Side-chain replacements in a helical minibinder against the N-terminal domain of RsbRD

The surface that the binder covers is formed by the start of the target's chain, its first helix, and the end of a later helix with the adjoining loop. It mixes aliphatic side chains with charged and polar ones. The target is an Acidobacteriota protein containing an RsbT co-antagonist RsbRD N-terminal domain, and the binder is a 94-residue minibinder that faces it with its first and third helices. All structures here are modeled, so every effect on binding is a prediction and not a measurement.

Target sequence: MIALRLVQLIEDHSEELAEGLTKKLLSSERTRDLQRLPANELHERCHEIYRHLSEWLLTKTEHDVEVAYKALGARRAGQGISMAGLTWAILLTKEHLWSFLEWEGVHGGLHNVFGELELLRLLDQFFDRAVYYATDGYEEAISTRAA

Starting design: SMEALIREIERAAERASRLIDEIEEEFGPNDRDLRQFQQKLDRLRGELDAFIREYERQGGRASPAERKDFEWLLRVLRKLIEAIEKRIEERRNQ

Co-folded model of the target and the binder:
């Protein structure tokens, strides 16, 4: 059973989360090449995940995730972003969300431990799939250009 | 009360999410399973309609926070119902 209140809380703070993540990505050594992206593209990508988290976790199929993240990987390859930068950006998206949840746990009074565990499992599964499919799409795009 | 209504729609959304898990765990075609899934879907649709009607009766007295919570859960439940419909239809075509 999923803690829907936590998902709602994340979506409610999606703009704040996206702004914070965007700043982290642009300042992090491992993802600094993202500065090459159009100014609003990075922010909109960060915001999309947090704003629609209930869809990504609850309603989208693995095929939906595959299609979306293969397309992202191919796009980043075409934009000259490194695979390391791409993958770290996805991982930092998850880590930034963990930091938010830890903050809410200390100051927000989180009470549903079992719901939190199921949410964390679903989030981890989603991000694992996202990284896999993004690298798959990236490699496919690189191979196509080399052919 | 709005508190009770919010709890009821939250529980319905949780049941809908579990139904998606059940559908995705099924292996091979089975008419009995598909009929059972369809029955659960029909109940969720009926509950959605009832939640909307009850919200319209109570919504003038809802706090801004209660209105926000109910409307978020309503959107989630609608999307879950749509996802269930799609999965049942895909299973029927296999």
């Amino acid at each position: 059973m999923i803690a829907l209140r936590l998902v709602q809380l994340i979506e409610d703070h999606s703009e704040e989360l996206a702004e914070g993540l965007t700043k982290k990505l642009l300042s992090s050594e491992r993802t600094r090449d993202l500065q090459r992206l159009p100014a609003n593209e990075l922010h909109e990508r960060c915001h999309e995940i947090y704003r629609h988290l209930s869809e990504w976790l609850l309603t989208k199929t693995e095929h939906d995730v595959e299609v979306a993240y293969k397309a992202l990987g191919a796009r980043r390859a075409g934009q000259g972003i490194s695979m390391a930068g791409l993958t770290w950006a996805i991982l930092l998206t998850k880590e930034h969300l963990w930091s938010f949840l830890e903050w809410e746990g200390v100051h927000g009074g989180l009470h549903n431990v079992f719901g939190e565990l199921e949410l964390l499992r679903l989030l981890d599964q989603f991000f694992d799939r996202a990284v896999y499919y993004a690298t798959d799409g990236y490699e496919e795009a690189i191979s196509t250009r080399a052919a | 009360s709005m508190e009770a209504l919010i709890r009821e729609i939250e529980r319905a959304a949780e049941r809908a999410s579990r139904l998606i898990d059940e559908i995705e765990e099924e292996f091979g075609p089975n008419d009995r399973d598909l009929r059972q899934f369809q029955q659960k879907l029909d109940r969720l649709r009926g509950e959605l309609d009832a939640f909307i009607r009850e919200y319209e009766r109570q919504g003038g007295r809802a706090s801004p926070a209660e209105r926000k919570d109910f409307e978020w859960l309503l959107r989630v439940l609608r999307k879950l119902i749509e996802a269930i419909e799609k999965r049942i239809e895909e299973r029927r075509n296999q």

Each round makes replacements in the binder and is compared with the best design so far, which is initially the starting design.

The first round combines Glu14Phe in helix 1 with Trp72Tyr in helix 3, and predicted affinity decreases. Phe14 leaves the target's Met1 for Leu4, Leu58, Glu118 and Leu122. Tyr72 keeps the tryptophan's hydrogen bond to the target's Glu11 but no longer packs against Val7 or Glu11. Binder residues Asp69 and Arg87 also lose their hydrogen bonds, which suggests that the binder shifts, gaining contacts on helix 1 at the expense of helix 3.

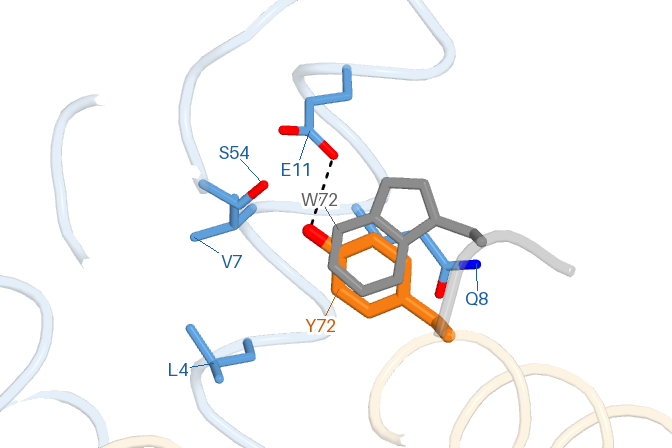
Trp72Tyr near the target's Leu4, Val7, Gln8 and Glu11, with the old side chain gray, the new one orange and target residues blue. Dashes in these pictures mark polar contacts in a single prediction; only those that persist from model to model count as bonds in the text.

Glu14Asp with Lys68Arg is predicted to be neutral. The shorter Asp14 still packs against the target's Met1 and adds a hydrogen bond to the backbone of Ile2. On helix 3, Arg68 preserves the lysine's salt bridge to the target's Asp12. The new bond brings no net gain in this pairing, and the starting design is retained.

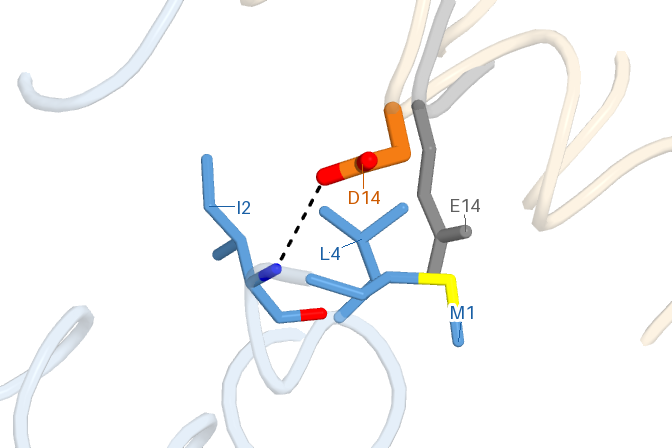
Glu14Asp beside the target's Met1, Ile2 and Leu4.

With Glu14Val and Arg87Asn, predicted affinity is much lower. Val14 only grazes the target's Met1. Asn87, near the end of helix 3, lacks the arginine's hydrogen bond to the backbone of the target's Thr59 and merely brushes Thr61. Both side chains may be too short to maintain the old contacts.

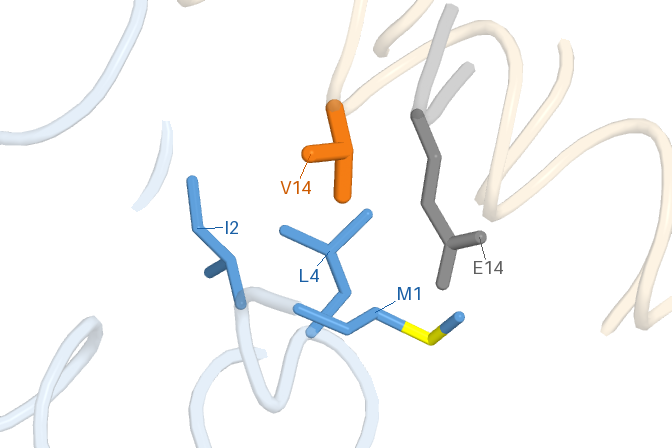
Glu14Val with the target's Met1, Ile2 and Leu4.

The next round, Asp69Glu with Trp72Ser, ranks far worse. No reliable complex emerges, so only the former contacts can be described. Asp69 hydrogen-bonds to the target's Gln8, while Trp72 lies across Leu4, Val7, Gln8 and Glu11. Serine cannot cover the area of an indole ring, which is a plausible cause, although the longer acid at position 69 may contribute.

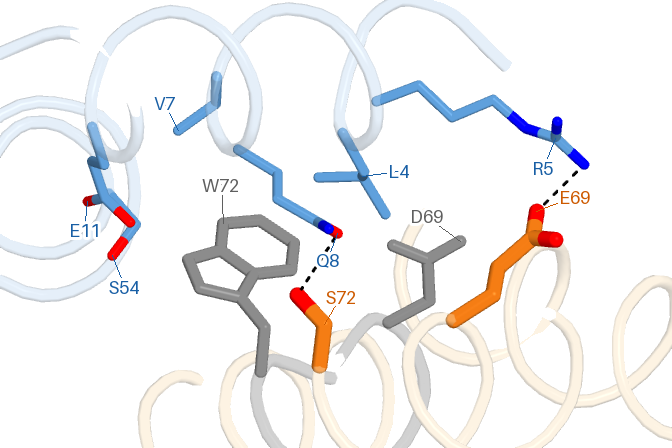
Trp72Ser and Asp69Glu near the target's Leu4, Arg5, Val7, Gln8 and Glu11.

Ala13Arg together with Lys79Glu is predicted to be strongly deleterious, and the binder's placement becomes uncertain. Lys79, on helix 3, normally packs against the target's Glu55 and forms a salt bridge with it, so a glutamate would bring like charges together. Ala13, on helix 1, sits just within reach of the target's Leu4, where an arginine may find little room.

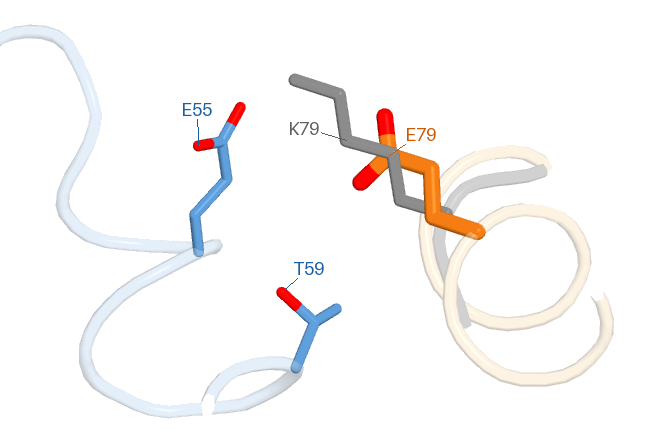
Lys79Glu beside the target's Glu55 and Thr59.

Replacing two helix 3 residues, Leu80Trp and Arg87Leu, greatly decreases predicted affinity. This variant also lacks a dependable binding geometry. Leu80 ordinarily rests against the target's Leu58 and Thr59, a site that may not accommodate tryptophan, and a leucine side chain cannot donate the hydrogen bond that Arg87 makes to the Thr59 backbone.

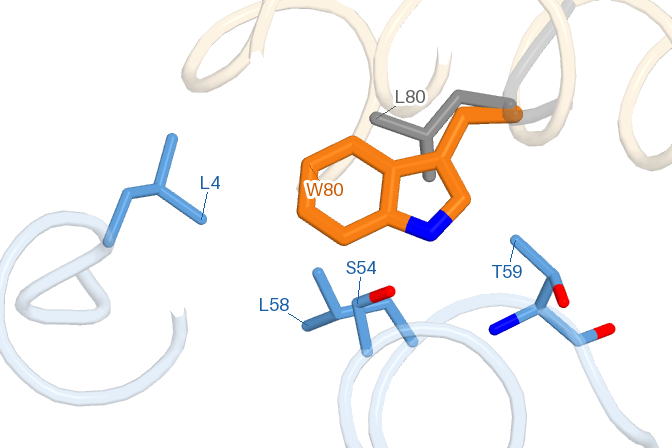
Leu80Trp, superposed on the earlier design's pose, with the target's Leu4, Ser54, Leu58 and Thr59.

For Asp69Glu with Lys79Phe, predicted affinity is far lower, and the models settle on no clear arrangement. Phenylalanine offers a packing surface but no charge to pair with the target's Glu55. Losing that salt bridge would fit both replacements of Lys79, but Asp69Glu, which could disturb the bond to the target's Gln8, has now appeared in two much poorer variants as well.

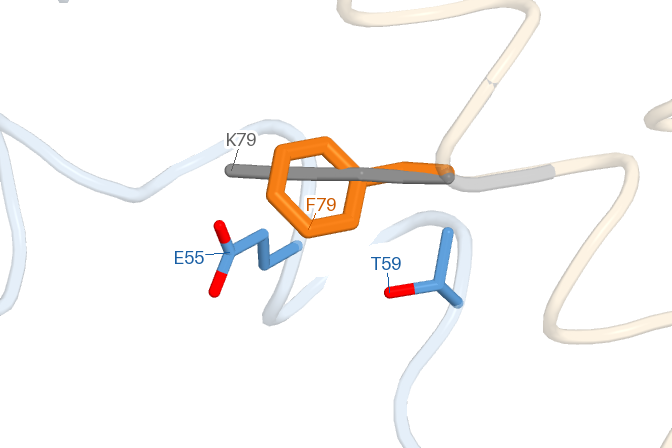
Lys79Phe, overlaid on the earlier design's pose, near the target's Glu55 and Thr59.

Glu14Asn and Asp21Arg, both in helix 1, are predicted to be beneficial. Where glutamate packs only against the target's Met1, Asn14 also packs against Ile2 and hydrogen-bonds to its backbone. The binder's Glu10 gains packing and a backbone hydrogen bond at the target's Leu4. A small amide seems well suited to the exposed backbone of a chain terminus. Position 21 has no persistent contact before or after, but its charge reversal could still matter. Both replacements are carried forward.

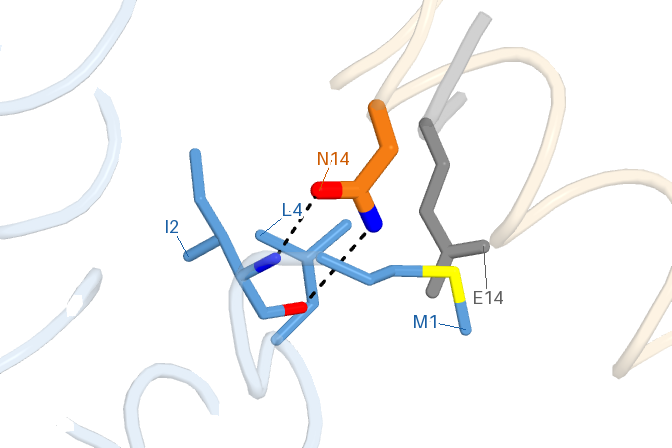
Glu14Asn with the target's Met1, Ile2 and Leu4.

On this new background, Asn14Asp with Lys68Arg leaves predicted affinity essentially unchanged. Asp14 keeps the bond to the target's Ile2 backbone but loses the packing against that residue, and the binder's Glu10 loses its hydrogen bond. Arg68 gives up the salt bridge to the target's Asp12 and only skims Gln8. These losses appear to be tolerated, so the asparagine may not explain the previous gain by itself. Asn14 and Lys68 are retained.

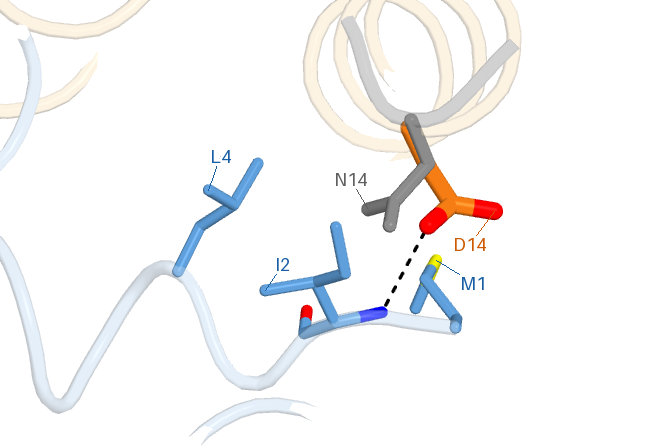
Asn14Asp beside the target's Met1, Ile2 and Leu4.

The single replacement Asn14Leu ranks worse. Leucine abandons the target's Met1 and Ile2 and packs against Glu118. The binder's Ser17 and Arg21 gain hydrogen bonds to the target backbone at Leu58 and Leu57, respectively, but Asp69, Ala83 and Arg87 lose their holds on the target's Gln8 and Thr59. The pattern resembles the first round, and here it can be assigned to position 14 alone. A large nonpolar residue there apparently moves the binder into a less favorable position.

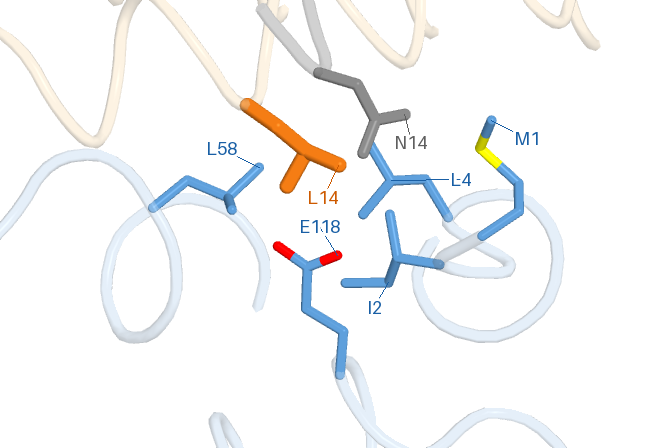
Asn14Leu among the target's Met1, Ile2, Leu4, Leu58 and Glu118.

Predicted affinity decreases sharply with Glu24Thr and Leu80His. Thr24, on helix 1, packs against the target's Thr61, which the glutamate hardly reaches. His80 stays on the target's Leu58 and Thr59 and adds a hydrogen bond to Thr59, and the binder's Ile20 also meets that threonine. However, Ala83 loses its packing there, and Asn14 loses its packing on the target's Ile2. A polar ring may be a poor substitute for leucine in this site, even with an added bond.

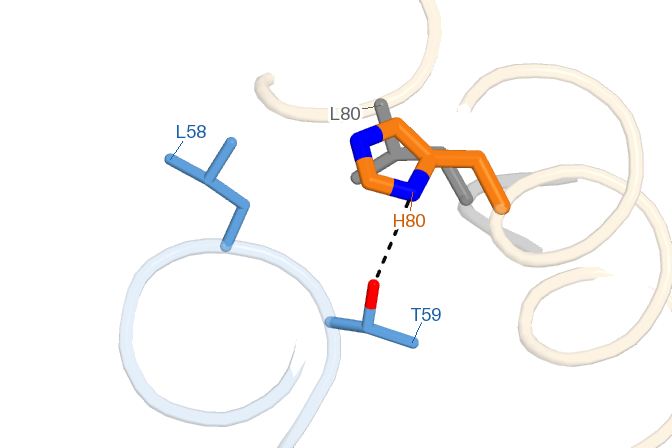
Leu80His against the target's Leu58 and Thr59.

Glu24Ala with Leu80Met is predicted to be deleterious. Ala24 packs against the target's Thr61, and Met80 keeps the leucine's partners, Leu58 and Thr59. Once more the binder's Ile20 gains contact with Thr59 as Ala83 loses it. The smaller penalty than in the histidine variant is consistent with a preference for aliphatic character at position 80, though the rearrangement could equally originate at position 24.

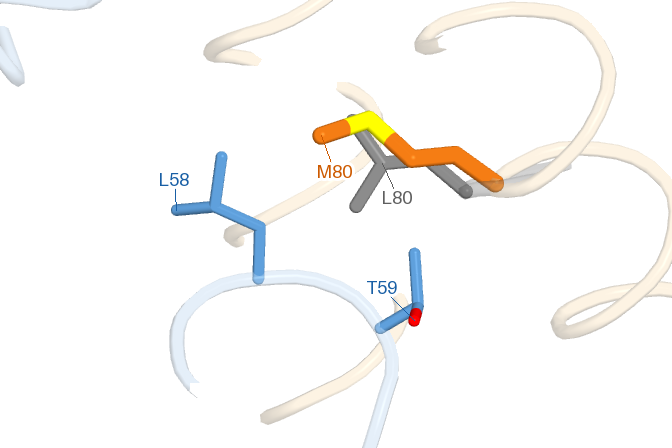
Leu80Met against the target's Leu58 and Thr59.

When Arg11Tyr accompanies Asn14Met in helix 1, predicted affinity is lower. Tyr11 retains little of the arginine's packing on the target's Met1, and Met14 turns from the chain terminus toward Leu4, Leu58 and Glu118. The binder's Ser17 gains the target's Leu58, and Arg87 trades its bond to the target's Thr59 for a salt bridge with Asp64. Binder residues Asp69 and Ala83 lose contacts as they do with phenylalanine or leucine at position 14, which points to a shared cause.

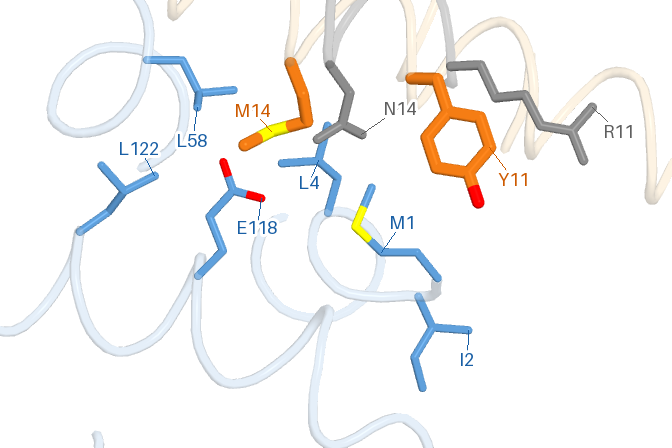
Asn14Met and Arg11Tyr near the target's Met1, Ile2, Leu4, Leu58 and Glu118.

Lys68Arg paired with Trp72Phe ranks worse. Phe72 still packs against the target's Val7 and Gln8 but loses Leu4 and Glu11, having a smaller ring and no hydrogen-bond donor. Arg68 makes only glancing contact with the target's Gln8 and Asp12, and the binder's Ala83 leaves the target's Thr59. Since Lys68Arg occurs in two neutral variants, loss of the indole is the likelier cause.

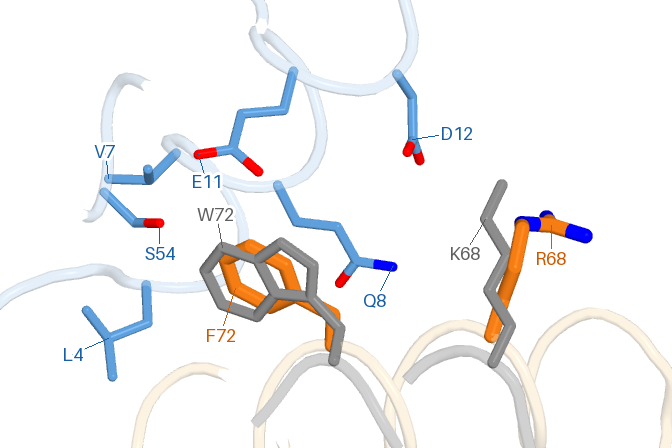
Trp72Phe and Lys68Arg with the target's Leu4, Val7, Gln8, Glu11 and Asp12.

With Val76Leu alone, predicted affinity increases. The valine, in the middle of helix 3, scarcely reaches the target's Ser54 and Leu58, whereas leucine packs against both Leu4 and Leu58. Its extra length probably fills a hydrophobic gap between the binder's Trp72 and Leu80, outweighing the loss of the hydrogen bond from the binder's Glu10 to the target's Leu4 backbone. This variant becomes the best design so far.

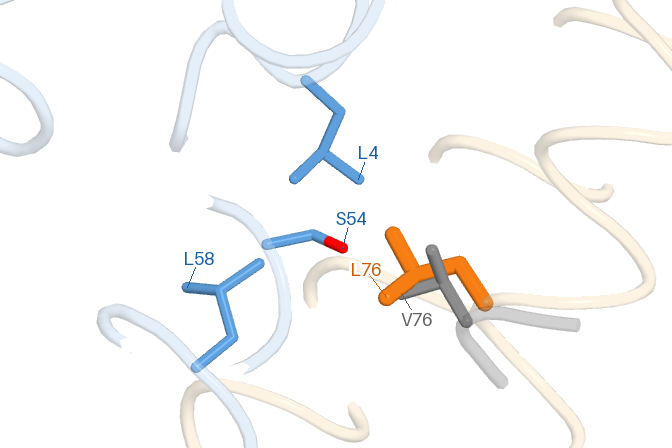
Val76Leu with the target's Leu4, Ser54 and Leu58.

The combination of Ala13Arg and Asp69Gln ranks far worse, and no trustworthy complex is obtained. In the best design so far, Asp69 packs against the target's Arg5 and forms a salt bridge with it, besides bonding to Gln8. Glutamine removes the charge and, like the glutamate tried earlier, lengthens the side chain. Crowding of the target's Leu4 by Arg13 is also possible, as this replacement has accompanied a large predicted loss before.

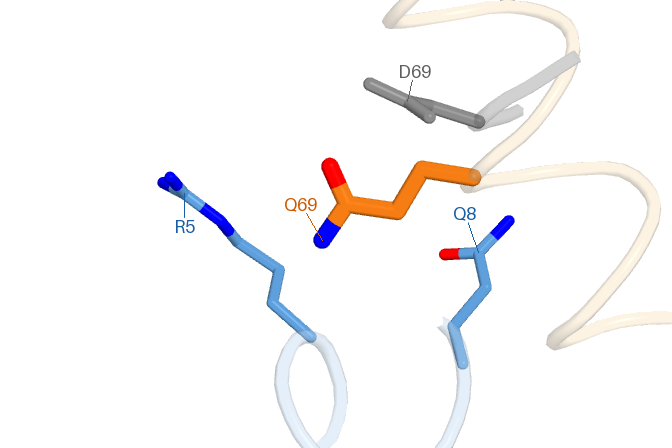
Asp69Gln beside the target's Arg5 and Gln8.

Ser17Ala with Glu24Asp, both in helix 1, is predicted to be beneficial. Ala17, like the serine, lies only loosely against the target's Ile2 and Leu58, and Asp24 loses the glutamate's marginal contact with Thr61. The contacts do not explain the gain. Alanine's greater helix propensity might help, but the two effects cannot be separated. Both replacements are kept.

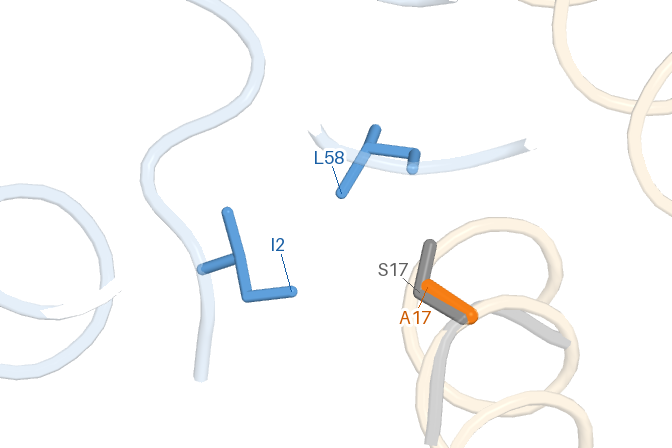
Ser17Ala near the target's Ile2 and Leu58.

The best design overall carries Glu14Asn, Ser17Ala, Asp21Arg, Glu24Asp and Val76Leu. It ranks far better than the starting design, and its interface is predicted with confidence.

Final design: SMEALIREIERAANRAARLIREIDEEFGPNDRDLRQFQQKLDRLRGELDAFIREYERQGGRASPAERKDFEWLLRLLRKLIEAIEKRIEERRNQ

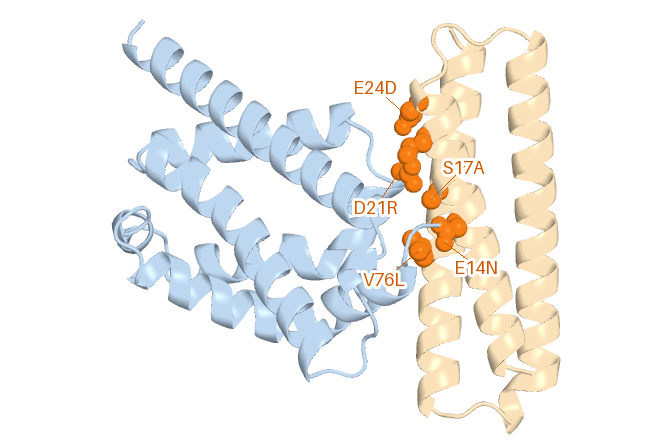
The final complex, with the target pale blue, the binder pale orange and the side chains that differ from the start shown as orange spheres.

For this target, the predictions favor a hydrophobic stripe along binder helix 3. Trp72 covers the target's first helix and donates a hydrogen bond to Glu11. The binder's Leu73, Leu76 and Leu80 cover the target's Leu4 and Leu58, with the small Ala83 against Thr59. Complementary polar residues flank the stripe: Asp69 for the target's Arg5 and Gln8, Lys79 for Glu55, and Arg87 for the Thr59 backbone. Position 68 accepts lysine or arginine near the target's Asp12. On helix 1, Glu10 packs against the target's Leu4 and Arg5, and the models favor a short polar residue at position 14, asparagine or aspartate, that bonds to the target's Ile2 backbone.

The predictions disfavor nonpolar residues at binder position 14, smaller side chains at 72, aromatic rings or methionine at 80, arginine at 13, longer side chains at 69, and loss of the basic residues at 79 and 87. Most of this evidence comes from paired replacements, and only the preferences for Leu76 over valine and Asn14 over leucine are isolated. Across the rounds, new contacts on helix 1 are not predicted to help when they cost helix 3 its hold on the target.